The target is a bacterial polymerase beta nucleotidyltransferase domain-containing protein.

Target sequence: MRFNKIIKNLIDSLGPYNPERIYLFGSWVRDEQDDTSDIDIVLIKETNNSFFERLKEVVPYIAGINRGIDILIYTPQEFKKMLKEGNAFAEMVQDEGVIIYEKKRGRGKKMVSSSAL

Starting minibinder sequence: QNYTKEEREKFARILRGMKMENGIIFGLELTPETLRNGISFAEDVAKIEGLREEAEKVKAKLEKELKKLN

Folding the sequences together gives this model.
Amino acid sequence: MRFNKIIKNLIDSLGPYNPERIYLFGSWVRDEQDDTSDIDIVLIKETNNSFFERLKEVVPYIAGINRGIDILIYTPQEFKKMLKEGNAFAEMVQDEGVIIYEKKRGRGKKMVSSSAL
Amino acid sequence: QNYTKEEREKFARILRGMKMENGIIFGLELTPETLRNGISFAEDVAKIEGLREEAEKVKAKLEKELKKLN
Repeated sequence: MRFNKIIKNLIDSLGPYNPERIYLFGSWVRDEQDDTSDIDIVLIKETNNSFFERLKEVVPYIAGINRGIDILIYTPQEFKKMLKEGNAFAEMVQDEGVIIYEKKRGRGKKMVSSSAL
Repeated sequence: QNYTKEEREKFARILRGMKMENGIIFGLELTPETLRNGISFAEDVAKIEGLREEAEKVKAKLEKELKKLN
């Protein structure tokens, strides 16, 4: 299916950016996507760059994907803090999101390959 | 300064996603540091062909929020 290929291309394009983990969420996880559906991702990356600097840095890695992409980039420490503080968005991503890429195994959840991808 | 069309479209989308609600932007608390960083981002994006007007509107909103904290 074309959408599975688009997600694979996105992962491949983000590889050189060196993420720790990528979550997919939103309509793609709920199987509600169509040919025009935007892609919603949260990317976890070890970095000392500020949040907005990460958004500038990532653009070249996603520019070739012909879809709207909503991307947010947190460090592991930031995401853990958001979860610890009960941040509703972080909880939704953790509970409803699908890990589509993970550099290392064993970070509290097993990596799950979604058959829907 | 010489971004491709595809890159400019991605910057435009990031800019449109910058929504400030209930003292939060992108899940981050609105601190002076976060606001100054967002303003700097908006200034950089304002230099990109076709994005100046929208980026300046976002910058103005961030500056308004920064004034509330002073």

All structures and outcomes here are computed predictions, not measurements.

## Round 1: F26W

Bottom line on F26W: predicted binding is essentially unaffected. In the binder's loop, Phe26 rests against target Phe51 and Leu72, and its backbone hydrogen-bonds to Tyr74. Trp26 keeps that bond but gives up the nonpolar contacts, at no evident cost. The template keeps Phe26.

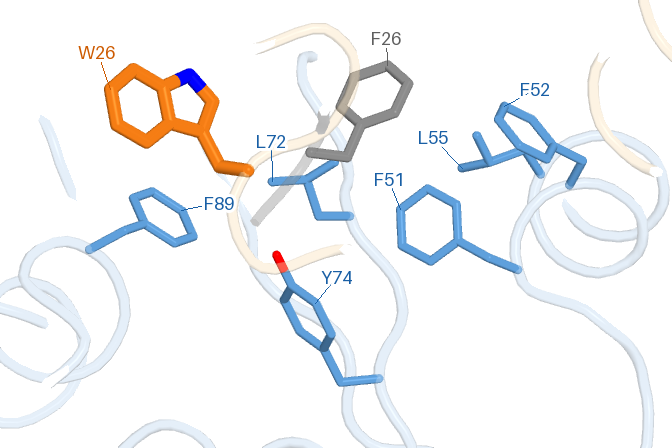
F26W near target Phe51, Leu72 and Tyr74, with the old side chain gray, the new one orange and target residues blue. Each close-up shows one of several predicted models, with close polar atoms joined by dashes; the description keeps to bonds found in a majority of the models.

## Round 2: R13Y and I14M

Together, R13Y and I14M in helix 1 are predicted to be a setback. Binder Arg13 forms salt bridges with target Asp38 and Asp70 and hydrogen-bonds to the Ile69 backbone. Tyr13 replaces these with a hydrogen bond to Asp38, while Met14 keeps target Leu55 and adds Val59. The lost charge pairing may outweigh the gains, though the effects are not separated. Neither substitution is kept.

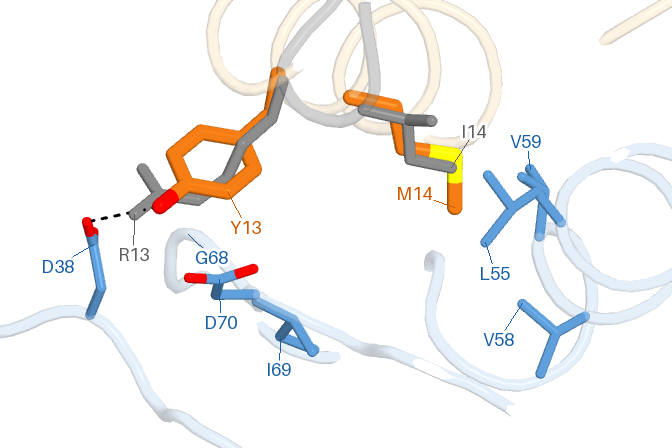
R13Y and I14M with target Asp38, Leu55, Val59 and Asp70.

## Round 3: G38A

After G38A, the binder is predicted to bind more tightly. Gly38 in helix 2 only grazes target Phe52, whereas alanine sets a methyl group against the ring. Binder Phe26 also gains contact with target Leu55. Alanine probably fills a small gap and may steady the helix. This variant becomes the template.

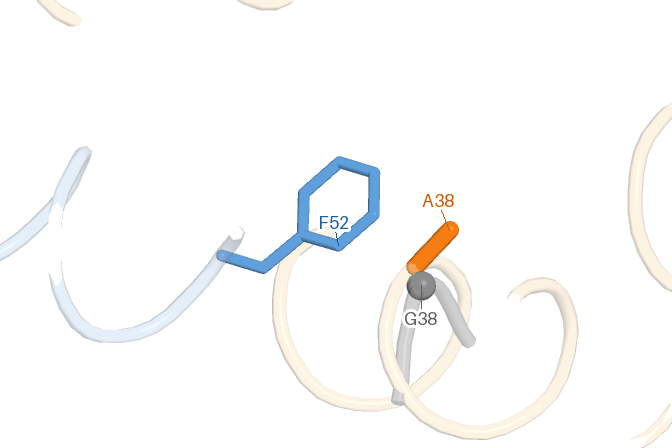
G38A beside target Phe52.

## Round 4: F26W with Ala38

The loop substitution F26W, now made alongside Ala38, is predicted to weaken binding greatly. Trp26 meets the same target residues as Phe26: Phe51, Phe52, Leu55, Leu72 and Tyr74. Binder Asn37 gains target Phe52, and binder Arg13 loses its packing against target Ile69. These shifts do not clearly explain the contrast with round 1; perhaps the snugger interface tolerates a larger ring less well. Phe26 stays.

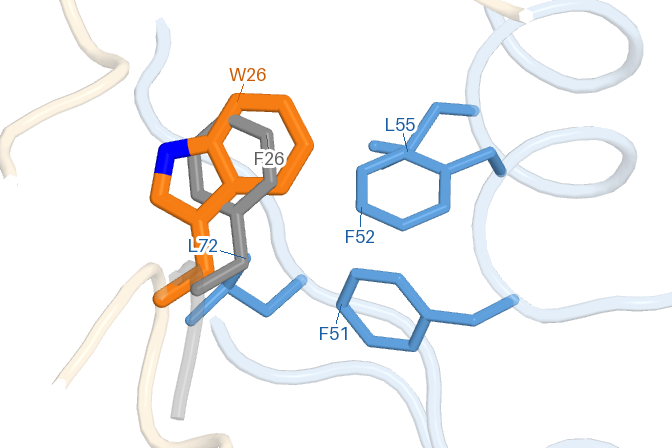
F26W among target Phe51, Phe52, Leu55 and Leu72.

## Round 5: K10G

The binder bearing K10G falls far below the template in predicted binding. Lys10 in helix 1 lies along target Val59, Ile62, Ala63 and Ile69 and hydrogen-bonds to the backbones of Ile65 and Arg67. Glycine merely brushes Val59, and binder Arg13 loses packing too. The lysine, which is retained, appears to be an anchor.

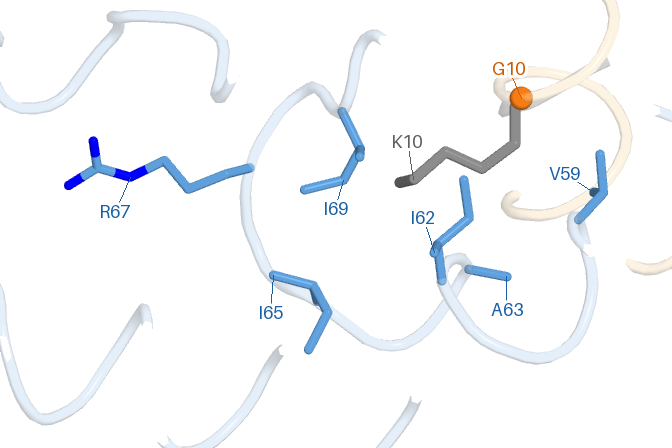
K10G with target Val59, Ile62, Ala63, Ile65, Arg67 and Ile69.

## Round 6: R13I

Set against the template, the R13I variant shows far inferior predicted binding. Ile13 touches only target Gly68. Short and nonpolar, it cannot pair with Asp38 and Asp70 or reproduce the hydrogen bond to Ile69, which probably explains the drop. The template keeps Arg13.

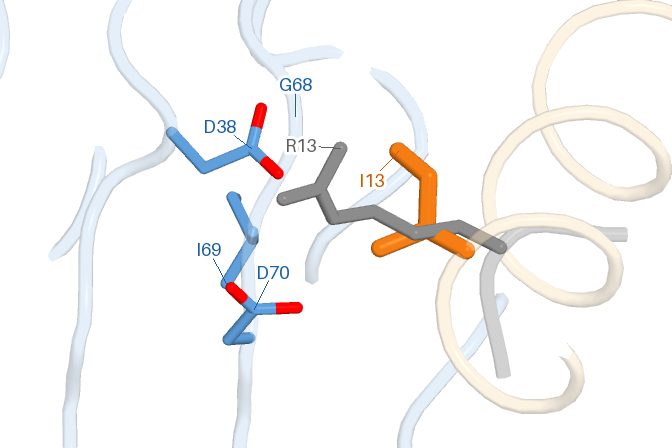
R13I facing target Asp38, Gly68, Ile69 and Asp70.

## Round 7: G27F and T34W

Bottom line on G27F with T34W: much poorer predicted binding. Both original residues have only marginal target contact. Phe27 in the loop now reaches target Phe89, and Trp34 in helix 2 reaches Phe51 and Phe52, but binder Phe26 loses target Phe51, Phe52 and Leu55. One or both new rings may displace it, and neither is kept.

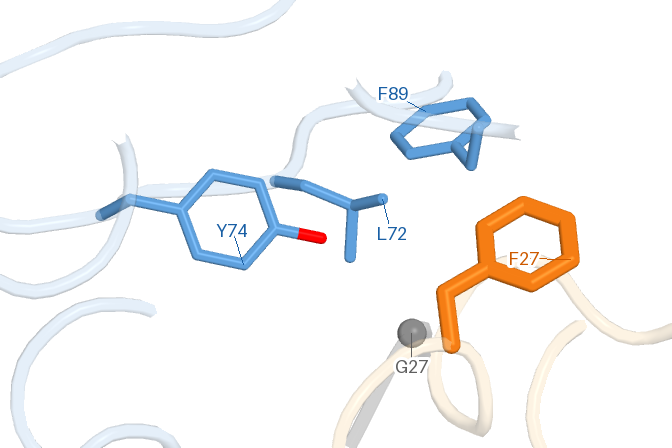
G27F near target Leu72, Tyr74 and Phe89.

## Round 8: E6D and F11P

The pair E6D and F11P is expected to be a major setback. In the template, Glu6 touches target Ala63, and Phe11 lies against target Lys56 and Val59. The variant cannot be placed reliably on the target, so its contacts are unknown. Proline plausibly disrupts helix 1, though Asp6 may contribute. Both are dropped.

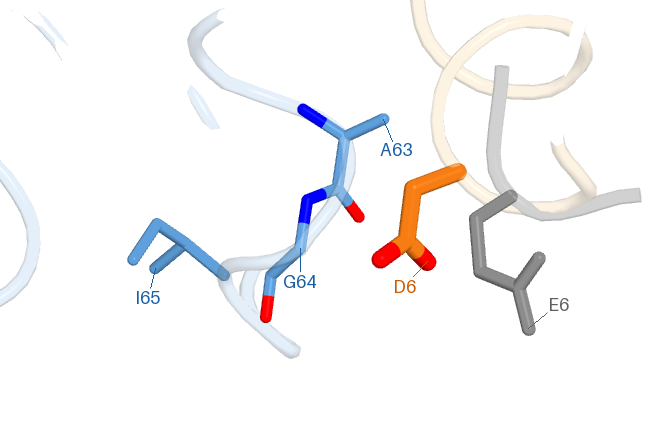
E6D near target Ala63, Gly64 and Ile65, with the variant laid onto the template's pose.

## Round 9: K10A and A38L

After K10A and A38L, the binder is predicted to bind far more loosely. No trustworthy binding arrangement emerges. Ala10 lacks lysine's reach and hydrogen-bonding tip, while Leu38 may crowd target Phe52. Either could be responsible, and the template is unchanged.

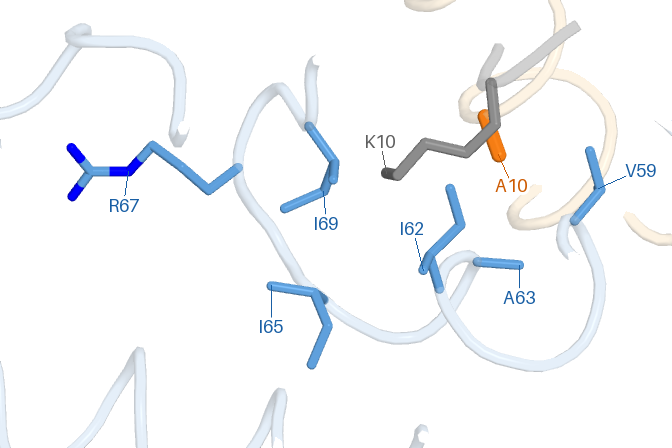
K10A with target Val59, Ile62, Ile65 and Arg67.

## Round 10: I24Y and N37E

The peripheral substitutions I24Y and N37E together are predicted to strengthen binding. Ile24 in the loop has no lasting target contact, and Tyr24 just skims target Asn87. In helix 2, Glu37 brushes target Ser50 and Phe52, as Asn37 does. These light contacts do not explain the gain or assign it to either substitution. Both enter the template.

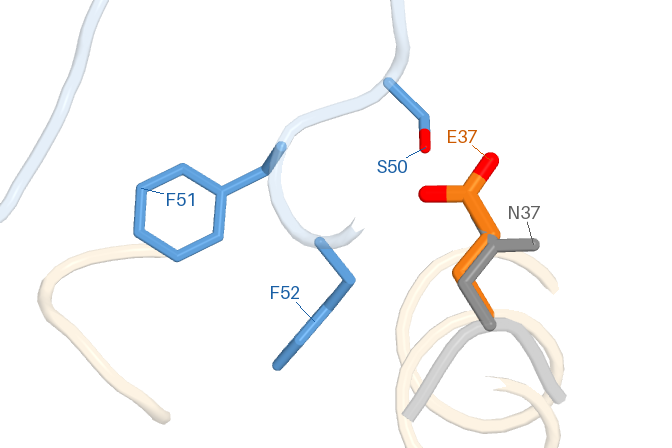
N37E beside target Ser50, Phe51 and Phe52.

## Round 11: F11M

The binder bearing F11M is predicted to underperform the template by a wide margin. Met11 still meets target Lys56 and Val59, but binder Lys10 loses Val59. A rigid ring may support this part of the interface better than a flexible chain does. Phe11 is retained.

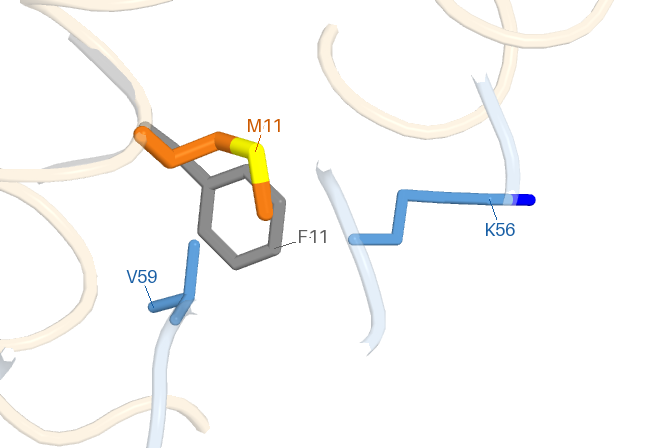
F11M against target Lys56 and Val59.

## Round 12: R13K and I14W

Compared with the template, the variant with R13K and I14W has inferior predicted binding. Lys13 keeps only the salt bridge to target Asp38. Trp14 extends beyond target Leu55 to Val58, Val59 and Ile71, hydrogen-bonding to the Ile71 backbone. However, binder Glu6, Glu7 and Lys10 lose target Ala63, Pro60 and Val59, respectively, suggesting that the added bulk shifts helix 1. Neither substitution is kept.

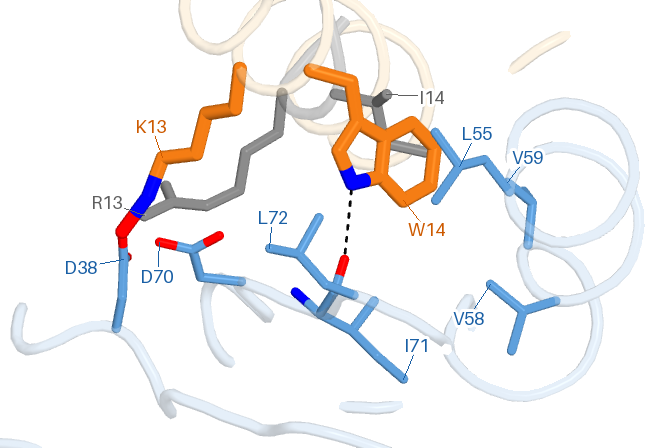
R13K and I14W with target Asp38, Leu55, Val59, Asp70 and Ile71.

## Round 13: F11L and L28I

Bottom line on F11L with L28I: poorer predicted binding. Leu11 holds target Val59 but loses Lys56, while Ile28 in the loop preserves the contacts with target Phe51 and Tyr74. The missing ring is the likelier cause, given round 11, but is not isolated here. The template stands.

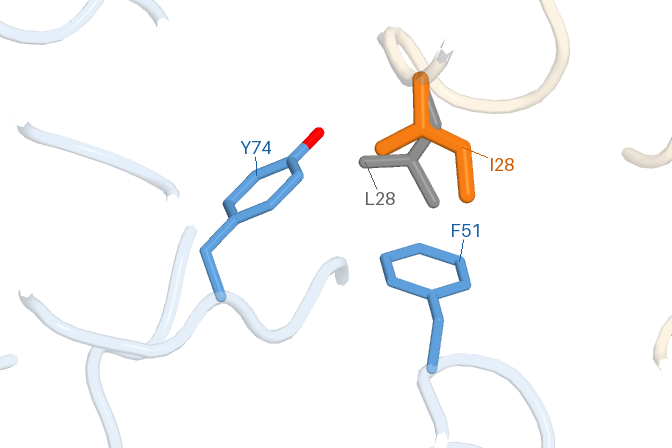
L28I beside target Phe51 and Tyr74.

## Round 14: R13K

R13K alone is predicted to be a wash. Lys13 loses contact with target Ile69 but keeps the salt bridges to Asp38 and Asp70, so positive charge seems to be the main requirement. This also points to Trp14 as the liability in round 12, at least alongside Lys13. Arg13 remains in the template.

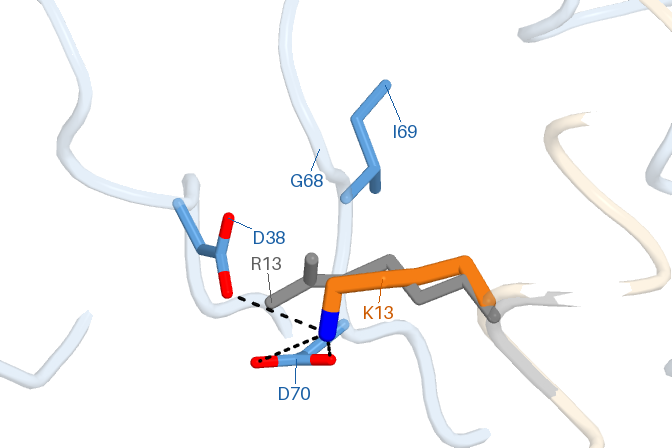
R13K facing target Asp38, Gly68, Ile69 and Asp70.

## Round 15: A38I

After A38I, the binder is expected to bind much more loosely. Ile38 still contacts target Phe52, but binder Met18 loses that ring and binder Phe26 loses target Leu55. The space apparently suits a methyl group, with a bulkier branched chain disturbing the surrounding fit. Ala38 stays.

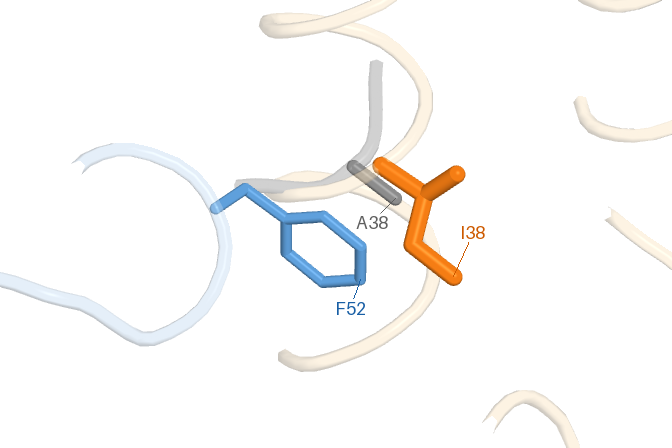
A38I beside target Phe52.

## Round 16: E37F

The helix 2 substitution E37F is predicted to weaken binding sharply. Glu37 only skims target Ser50 and Phe52, whereas Phe37 settles against Ser50. The contacts do not account for the loss, though this edge may prefer a polar residue. Glu37 is kept.

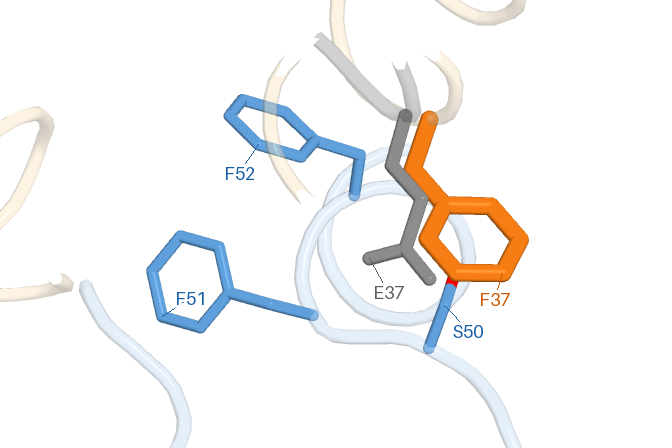
E37F near target Ser50, Phe51 and Phe52.

## Round 17: I25T and F26W

The binder bearing I25T and F26W trails far behind the template in predicted binding. Thr25 gives up a faint contact with target Phe52. Trp26 retains target Phe51 and Phe52 but loses Leu55, Leu72 and the backbone hydrogen bond to Tyr74, and binder Met18 leaves Phe52. The loop seems unseated. Round 4 makes tryptophan a suspect, though Thr25 may contribute. Neither is kept.

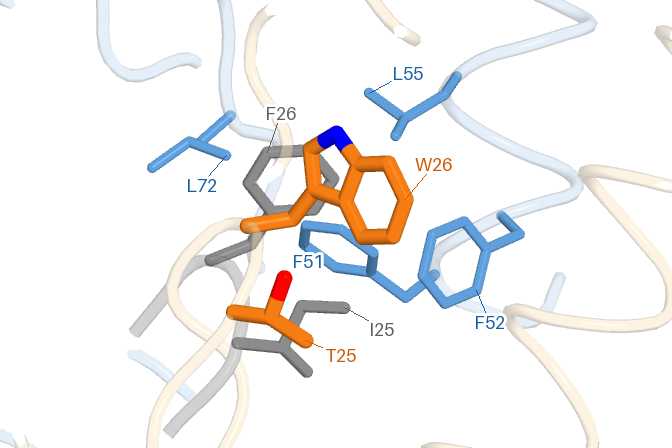
I25T and F26W among target Phe51, Phe52, Leu55 and Leu72.

## What the target wants

The best design carries G38A, I24Y and N37E. It is predicted to bind far better than the start, with a confidently modelled interface.

Final sequence: QNYTKEEREKFARILRGMKMENGYIFGLELTPETLREAISFAEDVAKIEGLREEAEKVKAKLEKELKKLN

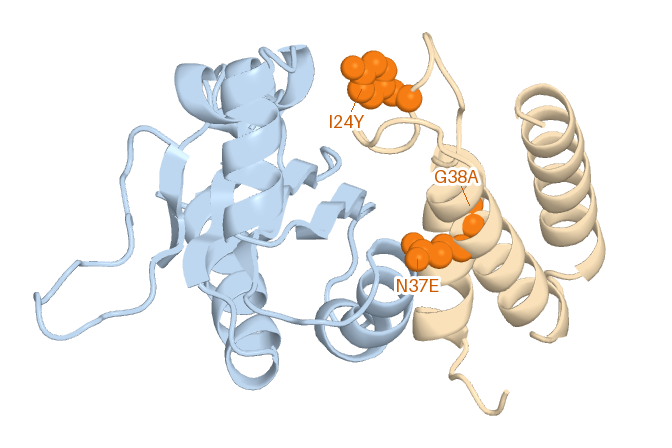
The final complex, with the target pale blue, the binder pale orange and side chains that differ from the start as orange spheres.

On binder helix 1, the predictions favor Lys10 for its nonpolar stem and hydrogen bonds to the target backbone, Phe11 against target Lys56 and Val59, and arginine or lysine at position 13 facing target Asp38 and Asp70.

At the target's hydrophobic patch of Phe51, Phe52, Leu55 and Leu72, they favor binder Phe26 and a small Ala38, with Ile14, Met18, Leu28 and Phe41 completing the modelled cover. At the edge, they favor binder Tyr24 and Glu37 as a pair.

They disfavor stripping the side chain from binder position 10, the ring from 11 or the charge from 13. With Ala38 present, they also disfavor tryptophan at 26, phenylalanine at 37 and probably tryptophan at 14, as well as enlarging position 38 to isoleucine. In these models, added bulk often wins new contacts at the expense of existing ones.